The target is an HMA domain-containing protein from Brachyspira: MKNVTIKIKGMGCQNCVKAVTEELSALDGVSKVNVSLENACAEVEYDESKVSTDKMLDTIKELEYEPSL

The starting antibody Fv, numbered sequentially along its heavy (H:) and light (L:) chains: VH: EVQLVESGGGLVQPGGSLRLSCAASGFTIYNYNMHWVRQAPGKGLEWVAYIFTKEGDTYYADSVKGRFTISADTSKNTAYLQMNSLRAEDTAVYYCARNADEEDLGPYSSPYFLYWGQGTLVTVSS VL: DIQMTQSPSSLSASVGDRVTITCRASQSISDYLAWYQQKPGKAPKLLIYSASYLLSGVPSRFSGSRSGTDFTLTISSLQPEDFATYYCQQSRTRSLTFGQGTKVEIK

Predicted structure:
Amino acid sequence: MKNVTIKIKGMGCQNCVKAVTEELSALDGVSKVNVSLENACAEVEYDESKVSTDKMLDTIKELEYEPSL
Amino acid sequence: EVQLVESGGGLVQPGGSLRLSCAASGFTIYNYNMHWVRQAPGKGLEWVAYIFTKEGDTYYADSVKGRFTISADTSKNTAYLQMNSLRAEDTAVYYCARNADEEDLGPYSSPYFLYWGQGTLVTVSS
Amino acid sequence: DIQMTQSPSSLSASVGDRVTITCRASQSISDYLAWYQQKPGKAPKLLIYSASYLLSGVPSRFSGSRSGTDFTLTISSLQPEDFATYYCQQSRTRSLTFGQGTKVEIK
Repeated sequence: MKNVTIKIKGMGCQNCVKAVTEELSALDGVSKVNVSLENACAEVEYDESKVSTDKMLDTIKELEYEPSL
Repeated sequence: EVQLVESGGGLVQPGGSLRLSCAASGFTIYNYNMHWVRQAPGKGLEWVAYIFTKEGDTYYADSVKGRFTISADTSKNTAYLQMNSLRAEDTAVYYCARNADEEDLGPYSSPYFLYWGQGTLVTVSS
Repeated sequence: DIQMTQSPSSLSASVGDRVTITCRASQSISDYLAWYQQKPGKAPKLLIYSASYLLSGVPSRFSGSRSGTDFTLTISSLQPEDFATYYCQQSRTRSLTFGQGTKVEIK
């Protein structure tokens, strides 16, 4: 299990937090997601053999937010 | 009580510019997403843009990107929509709207527009 | 952008009728959907959020439901004050999208 912090520009509301949390949590290999509106980031615990950080970034981009590492 | 009052609408020629204002009372705009939503005569609603001043976050519909700029002045508790390079298809009533807060709808509740102004008409015509 | 397609575009009904309005999303939006009522010359009013939750003060004859990407607003017994145009709105993505509206006329 690894941990990553993903910076997310464009999360301006609590609905954004809910949507990002749900989509990241649905990825196979993700065990914990903590999205912070105040810190503009997602903290993700994941199994690196099952999911990549690139997949997490793509998932957030599909919601039209601007993620980076 | 929450109130939103738009102003600054009027008649403008294609290619012209206009600045709309949304004066807010009953809350501090710094802490909320402030949105503009427009409605062409006899047509449906179209989301235009939002600003979240606390994070400096703005986002625009594709139809207005590069032409419109949303901004806010928290000392005046007012949001603005600067509209440049106006086209006939920009003719609409422009509403400002605020998201519902957590006391109204709980966590993760926005953007659902609980509060709206009464709108200001922009007409783009030769 | 996510497209929201409403049907019908308009309908006429009598007081007491059950009225159903459908909104279809072009892709999955989970339950990130709201319904608004708009009367002529007025700003829209929020009726339903998160697909199925009634805003406090909205009459219980209004209900919302979801089946996949299809969303339904139902008025169980139409009243004269329900003459209005109804809009759905998705909020799953950063950009927001409204349906084109459904006009409800009283016979």

Every structure and binding effect described here was computed rather than measured.

## Variant 1: H:Phe52Ile and L:Ser95Phe

H:Phe52 rested against the target's Gly12 (target residues carry no prefix), while L:Ser95 hydrogen-bonded to Glu64 through both backbone and side chain. My read on H:Phe52Ile with L:Ser95Phe is a predicted loss in affinity, so the starting design remained the current lead.

The isoleucine touched Gly10 and Gly12, and L:Phe95 kept the backbone bond but set a nonpolar ring against Glu64. That may be a poor neighbor for a carboxylate, though either swap could be responsible.

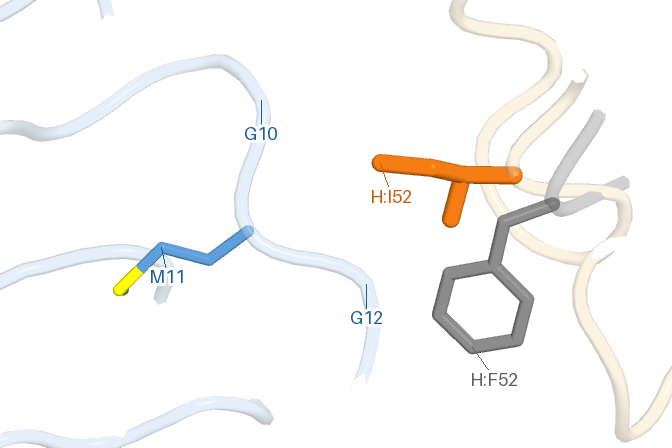
H:Phe52Ile near Gly10, Met11 and Gly12, with the old side chain gray, the new one orange and target residues blue. These views use one predicted model apiece and draw its polar contacts as dashes; the text counts only contacts that most of the models share.

## Variant 2: H:Tyr108Leu

Consider H:Tyr108Leu, which removed a ring lying against Gln14 and Lys18. Predicted affinity was neither raised nor lowered, and the swap was dropped. Leucine only grazed Lys18, suggesting that the ring's contacts contributed little.

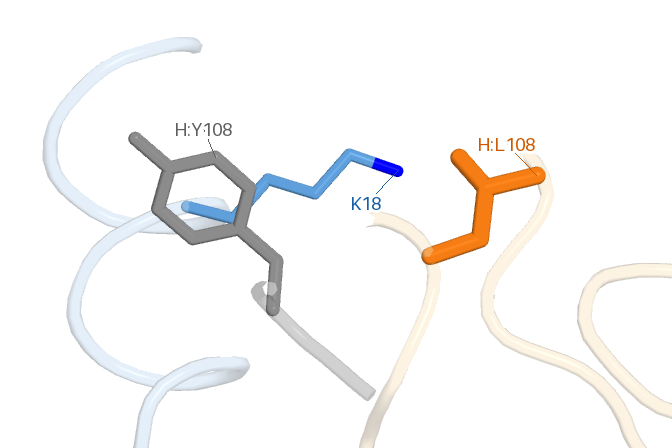
H:Tyr108Leu beside Lys18, with the old binder overlaid on the new pose.

## Variant 3: L:Ser95Arg

L:Ser95Arg replaced the hydroxyl bonded to Glu64 with a positive charge. The prediction classed it as affinity-neutral, and serine stayed. Arginine formed a salt bridge with Glu64, which also gained hydrogen bonds from H:Tyr59 and L:Arg94. The cost of desolvating and ordering a long side chain may have offset these gains.

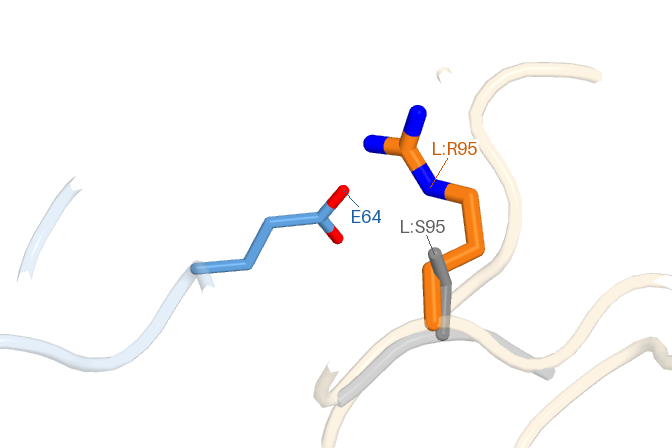
L:Ser95Arg beside Glu64.

## Variant 4: H:Ser110Thr and L:Ser30Leu

H:Ser110Thr and L:Ser30Leu enlarged serines that brushed Asn15 and Glu22, respectively. In modelled binding, this variant underperformed the current lead and was set aside. It could not be placed reliably on the target, so crowding at either site is only a guess.

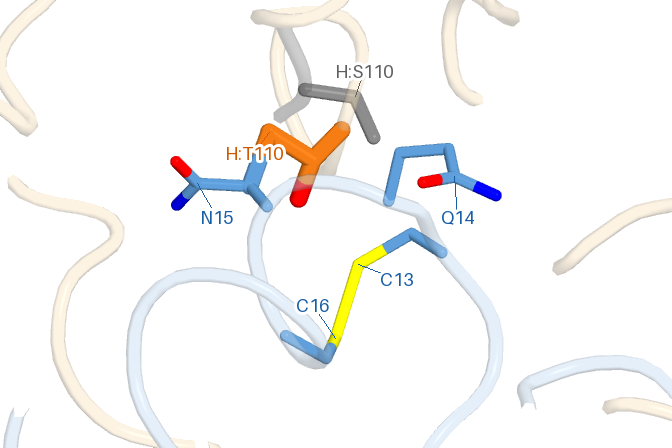
H:Ser110Thr with Cys13, Gln14, Asn15 and Cys16.

## Variant 5: H:Pro111Arg

H:Pro111Arg replaced a proline nestled against Asn15. Predicted binding went down sharply, and proline stayed. No dependable pose emerged. Proline is compact and restricts the backbone, so a long, charged replacement may have disturbed both the fit and the shape of CDR-H3.

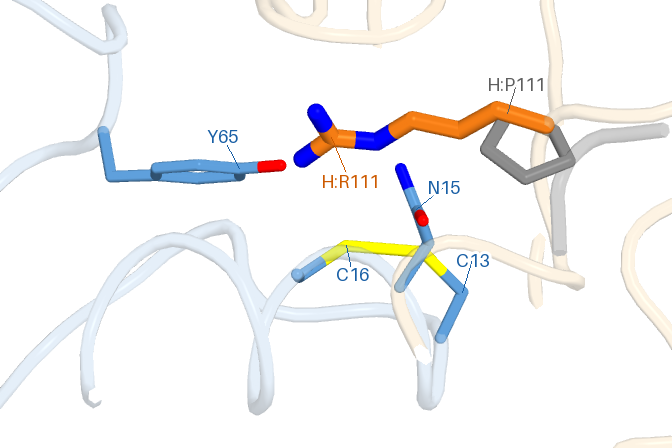
H:Pro111Arg overlaid on the earlier design's pose, with Cys13, Asn15, Cys16 and Tyr65.

## Variant 6: H:Pro107Glu

H:Pro107Glu changed another CDR-H3 proline, this one without lasting target contact. Computed binding improved over the current lead, and the swap was carried forward. Glutamate made no steady contact either, so contacts do not explain the gain. A freer loop or longer-range attraction to Lys18 might.

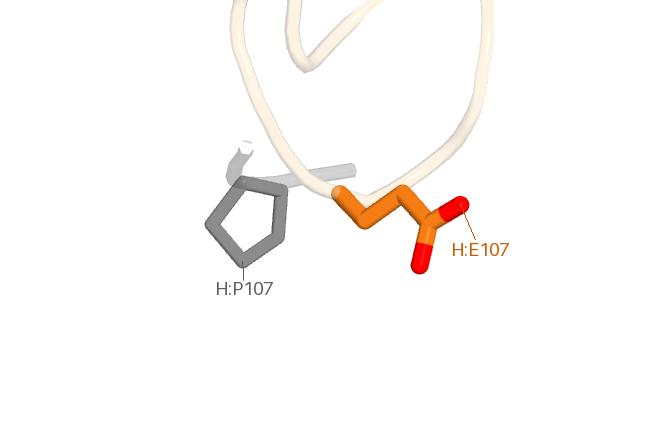
H:Pro107Glu, with the old binder overlaid on the new pose and no target residue near enough to draw.

## Variant 7: L:Asp31Lys and L:Thr93Pro

L:Asp31 had no regular target partner, whereas L:Thr93 leaned on Leu63 and Glu64. I read L:Asp31Lys with L:Thr93Pro as a large predicted loss in affinity, and neither was kept. The pose was uncertain. Proline may have distorted CDR-L3, but the charge reversal could also have hurt.

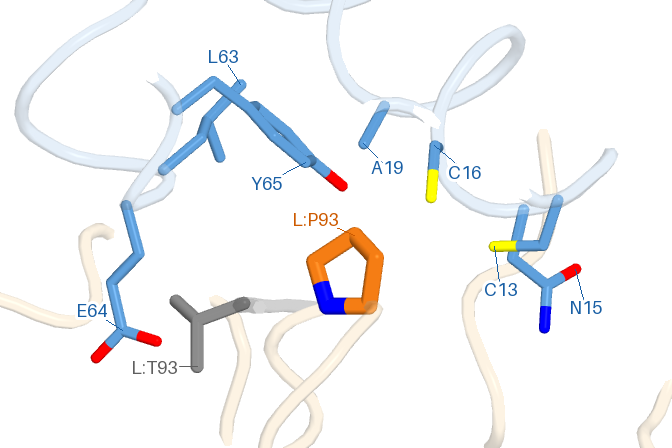
L:Thr93Pro with nearby target residues including Leu63, Glu64 and Tyr65.

## Variant 8: L:Arg94Asn

Consider L:Arg94Asn. The arginine touched Gly10, Glu64 and Tyr65, shared a backbone hydrogen bond with Leu63, and formed a salt bridge with Glu66. Predicted affinity was greatly lowered, so the current lead stood. The new contacts could not be determined, but a short, neutral asparagine would probably supply neither the reach nor the charge this acidic stretch appears to favor.

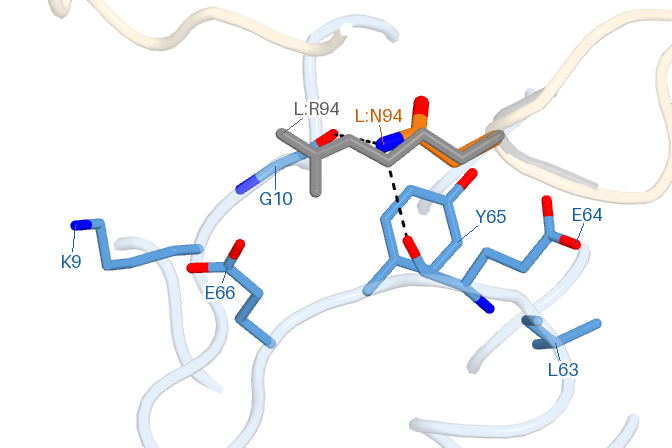
L:Arg94Asn with Lys9, Gly10 and Leu63 through Glu66.

## Variant 9: L:Ser95Arg

L:Ser95Arg again replaced the serine bonded to Glu64, now with H:Glu107 present. Its computed classification was affinity-neutral, and it was not retained. Arginine kept the backbone bond and lay against Glu64 without a salt bridge. Added hydrogen bonds, from H:Tyr59 to Glu64 and H:Ser109 to the Gln14 backbone, brought no evident net benefit.

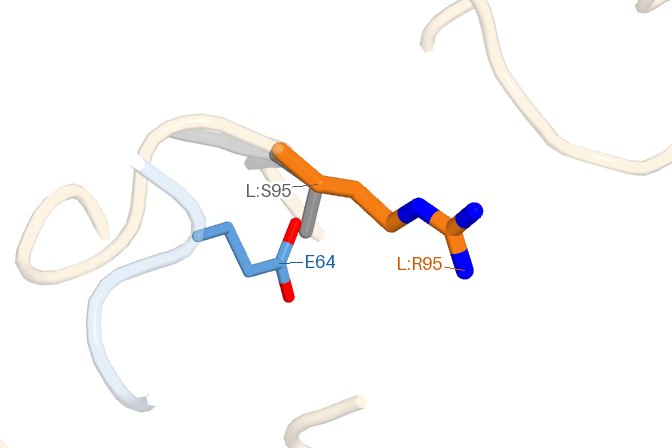
L:Ser95Arg next to Glu64.

## Variant 10: L:Thr93Ile and L:Arg94Tyr

L:Thr93Ile and L:Arg94Tyr altered the threonine against Leu63 and Glu64 and the arginine paired with Glu66. The variant's predicted binding fell far short of the current lead's, and both swaps were discarded. No trustworthy pose was found. Losing arginine's charge is a likely cause, given variant 8, although isoleucine may share the blame.

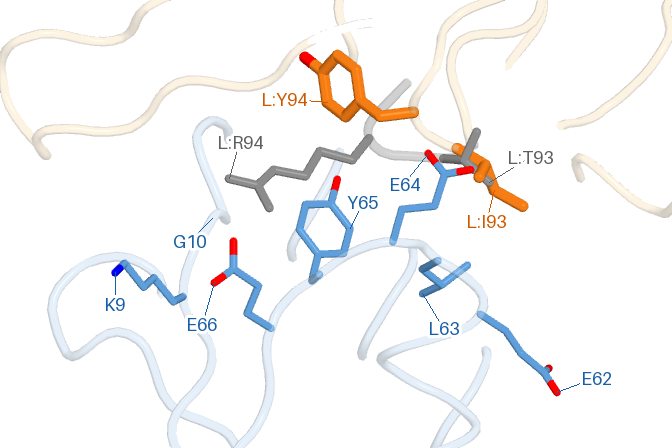
L:Arg94Tyr and L:Thr93Ile overlaid on the earlier design's pose, with Lys9, Gly10 and Glu62 through Glu66.

## Variant 11: H:Asp57Gln and L:Ser30Ile

H:Asp57 sat against Gly10, and L:Ser30 skimmed Glu22. With H:Asp57Gln and L:Ser30Ile, modelled binding went down steeply, and the pair was rejected. The binding geometry was unresolved. As in variant 4, L:Ser30 had become bulky and hydrophobic, which casts suspicion on that change without isolating it.

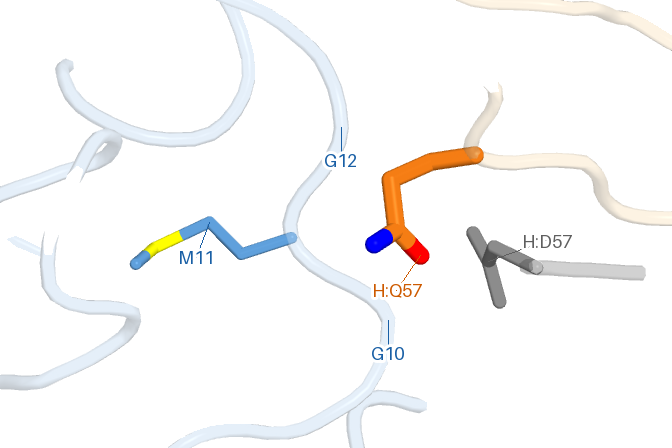
H:Asp57Gln with Gly10, Met11 and Gly12.

## Variant 12: H:Asn33Thr and H:Tyr50Asn

H:Asn33 lightly touched Gly12, and H:Tyr50 hydrogen-bonded to the Gly10 backbone. After H:Asn33Thr and H:Tyr50Asn, predicted binding held steady, leaving the current lead in place. H:Asn50 lost touch with the target, while H:Thr33 bonded to the Gly12 backbone. One grip on this loop may have substituted for another.

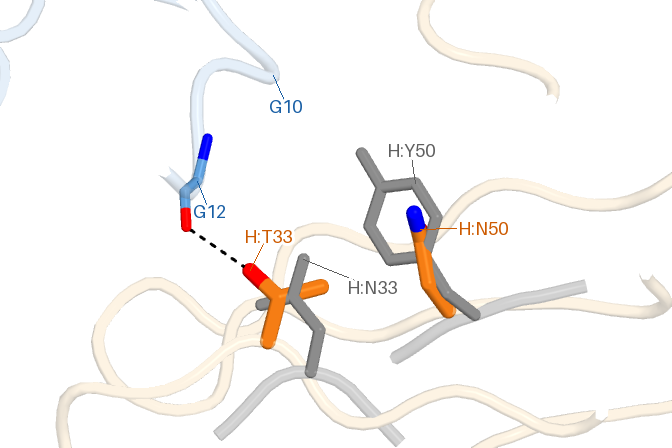
H:Asn33Thr and H:Tyr50Asn with Gly10 and Gly12.

## Variant 13: H:Tyr50Phe and L:Arg92Tyr

H:Tyr50Phe removed the hydroxyl bonded to Gly10, and L:Arg92Tyr replaced an arginine that touched Leu63 and formed a salt bridge with Glu23. My read is a large predicted loss in affinity, and neither swap survived. No pose was reliable. Since variant 12 tolerated losing H:Tyr50, albeit with possible compensation, the missing positive charge seems the likelier cause.

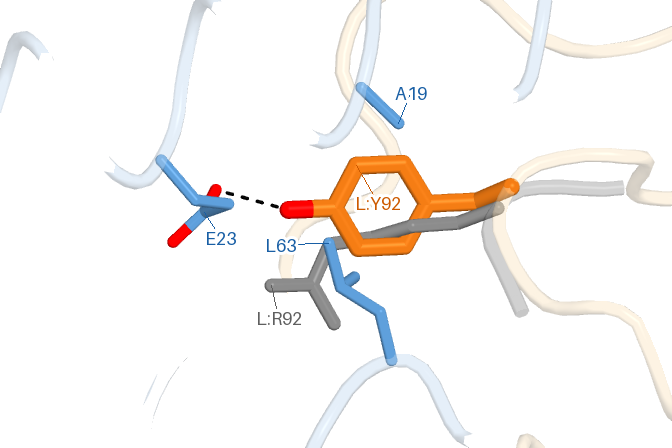
L:Arg92Tyr with Ala19, Glu23 and Leu63.

## Variant 14: H:Glu55Asp and H:Ser110Gly

Consider H:Glu55Asp with H:Ser110Gly. The glutamate had no persistent target contact, while the serine by now rested on Asn15. Predicted affinity was raised, and this variant became the current lead.

H:Asp55 remained unengaged, and H:Gly110 only brushed Cys13 and Asn15. Elsewhere, H:Glu107 gained a salt bridge with Lys18 and L:Tyr32 settled against Glu22, while H:Tyr108 left Gln14 and L:Arg94 left Gly10. Glycine's flexibility may have let CDR-H3 reseat itself, though neither swap was tested alone.

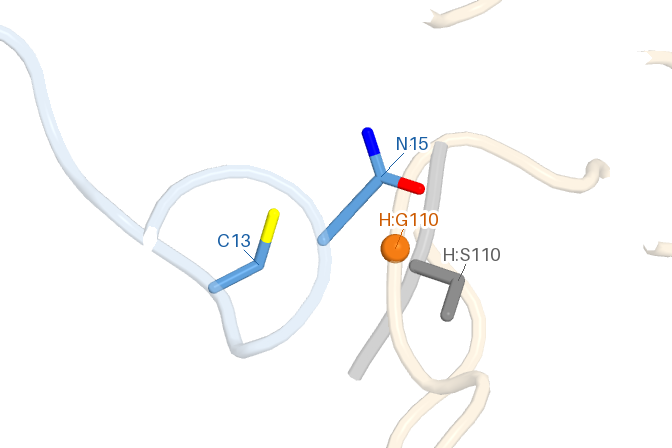
H:Ser110Gly with Cys13 and Asn15.

## Variant 15: H:Phe52Asn and L:Ser95Arg

H:Phe52Asn replaced the ring against Gly12, and L:Ser95Arg replaced the serine bonded to Glu64. The prediction classed the pair as affinity-enhancing, and both entered the current lead.

H:Asn52 grazed Met11 and Gly12. L:Arg95 formed a salt bridge with Glu64, while H:Tyr59 hydrogen-bonded to that glutamate's side chain and L:Arg94 to its backbone. Because L:Ser95Arg alone had been neutral in earlier designs, the gain may depend on the asparagine or on the combination.

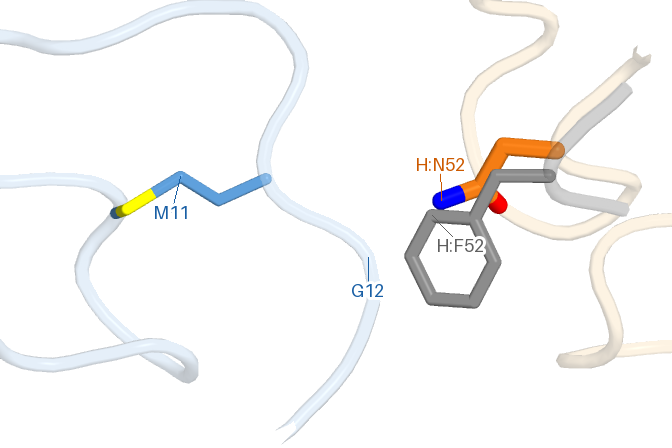
H:Phe52Asn with Met11 and Gly12.

## Variant 16: H:Gly110Ser and H:Pro111Arg

H:Gly110Ser and H:Pro111Arg changed the glycine skimming Cys13 and Asn15 and the proline against Asn15. In computed binding, the variant badly underperformed the current lead and was dropped.

Serine bonded to the Asn15 backbone, and arginine pressed against Cys13, Asn15 and Cys16. Asn15 also gained a hydrogen bond with H:Tyr108, but lost those with H:Ser109, H:Tyr112 and L:Ser91. Arginine probably disrupted this network, consistent with its effect alone in variant 5.

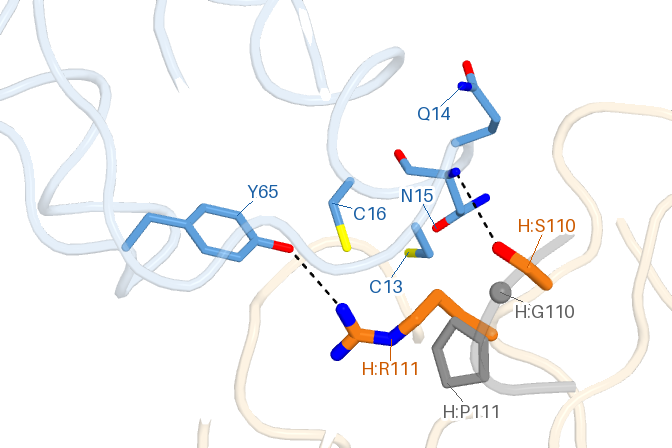
H:Pro111Arg and H:Gly110Ser with Cys13 through Cys16 and Tyr65.

## Variant 17: H:Asn52Phe and H:Asn99Asp

H:Asn52 made glancing contact with Met11 and Gly12, as did H:Asn99 with Gly12 and Cys13. With H:Asn52Phe and H:Asn99Asp, predicted binding went down, and neither was adopted. The ring returned to Gly12, aspartate grazed Cys13, and H:Glu102 gained a hydrogen bond to Gln14. These contacts do not explain the loss, which could reflect the restored ring, the added charge or both.

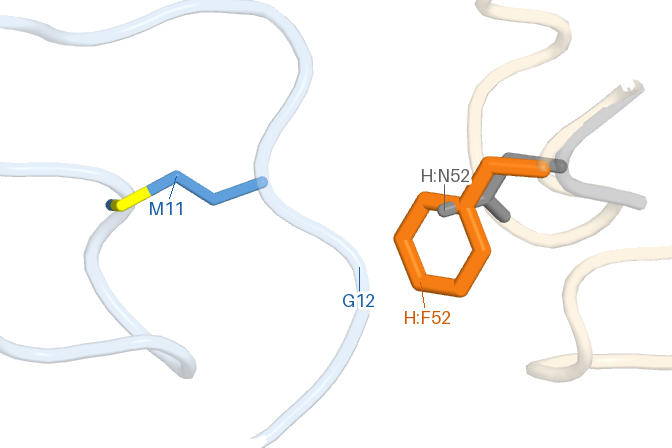
H:Asn52Phe with Met11 and Gly12.

## What the target wants

The best design was variant 15, carrying H:Phe52Asn, H:Glu55Asp, H:Pro107Glu, H:Ser110Gly and L:Ser95Arg. Its interface was modelled with confidence, and it was predicted to bind far better than the start.

Its sequence: VH: EVQLVESGGGLVQPGGSLRLSCAASGFTIYNYNMHWVRQAPGKGLEWVAYINTKDGDTYYADSVKGRFTISADTSKNTAYLQMNSLRAEDTAVYYCARNADEEDLGEYSGPYFLYWGQGTLVTVSS VL: DIQMTQSPSSLSASVGDRVTITCRASQSISDYLAWYQQKPGKAPKLLIYSASYLLSGVPSRFSGSRSGTDFTLTISSLQPEDFATYYCQQSRTRRLTFGQGTKVEIK

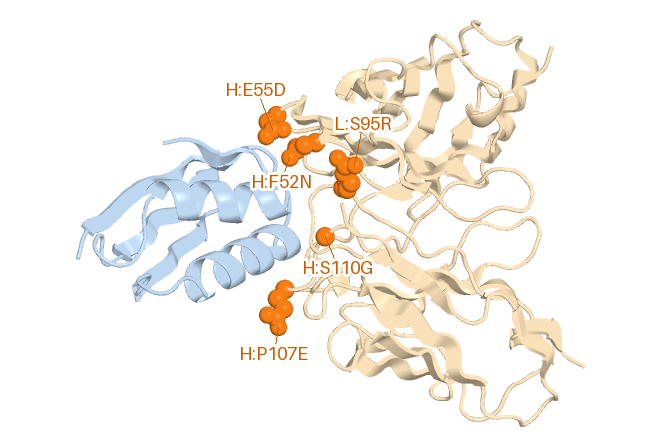
The final complex, with the target pale blue, the binder pale orange and side chains that differ from the start as orange spheres.

The predictions favor a positively charged CDR-L3 facing the target's glutamates: L:Arg92 at Glu22 and Glu23, L:Arg94 at Glu66, and L:Arg95 at Glu64. The evidence is strongest for L:Arg94, whereas L:Arg95 featured in a gain only alongside the small, polar H:Asn52. Tyrosines complete the modelled grip, with L:Tyr32 along the helix from Asn15 to Glu22, H:Tyr59 at Glu64, and the apparently replaceable H:Tyr50 at Gly10.

Around Asn15, the predictions favor compact H:Gly110 and H:Pro111, intact hydrogen bonds from H:Ser109, H:Tyr112 and L:Ser91, and an acidic H:Glu107 within reach of Lys18. They argue against putting arginine in place of H:Pro111 or removing the charge of L:Arg94. Paired swaps suggest, less firmly, avoiding bulky hydrophobic replacements for L:Ser30 and leaving L:Arg92 and L:Thr93 alone.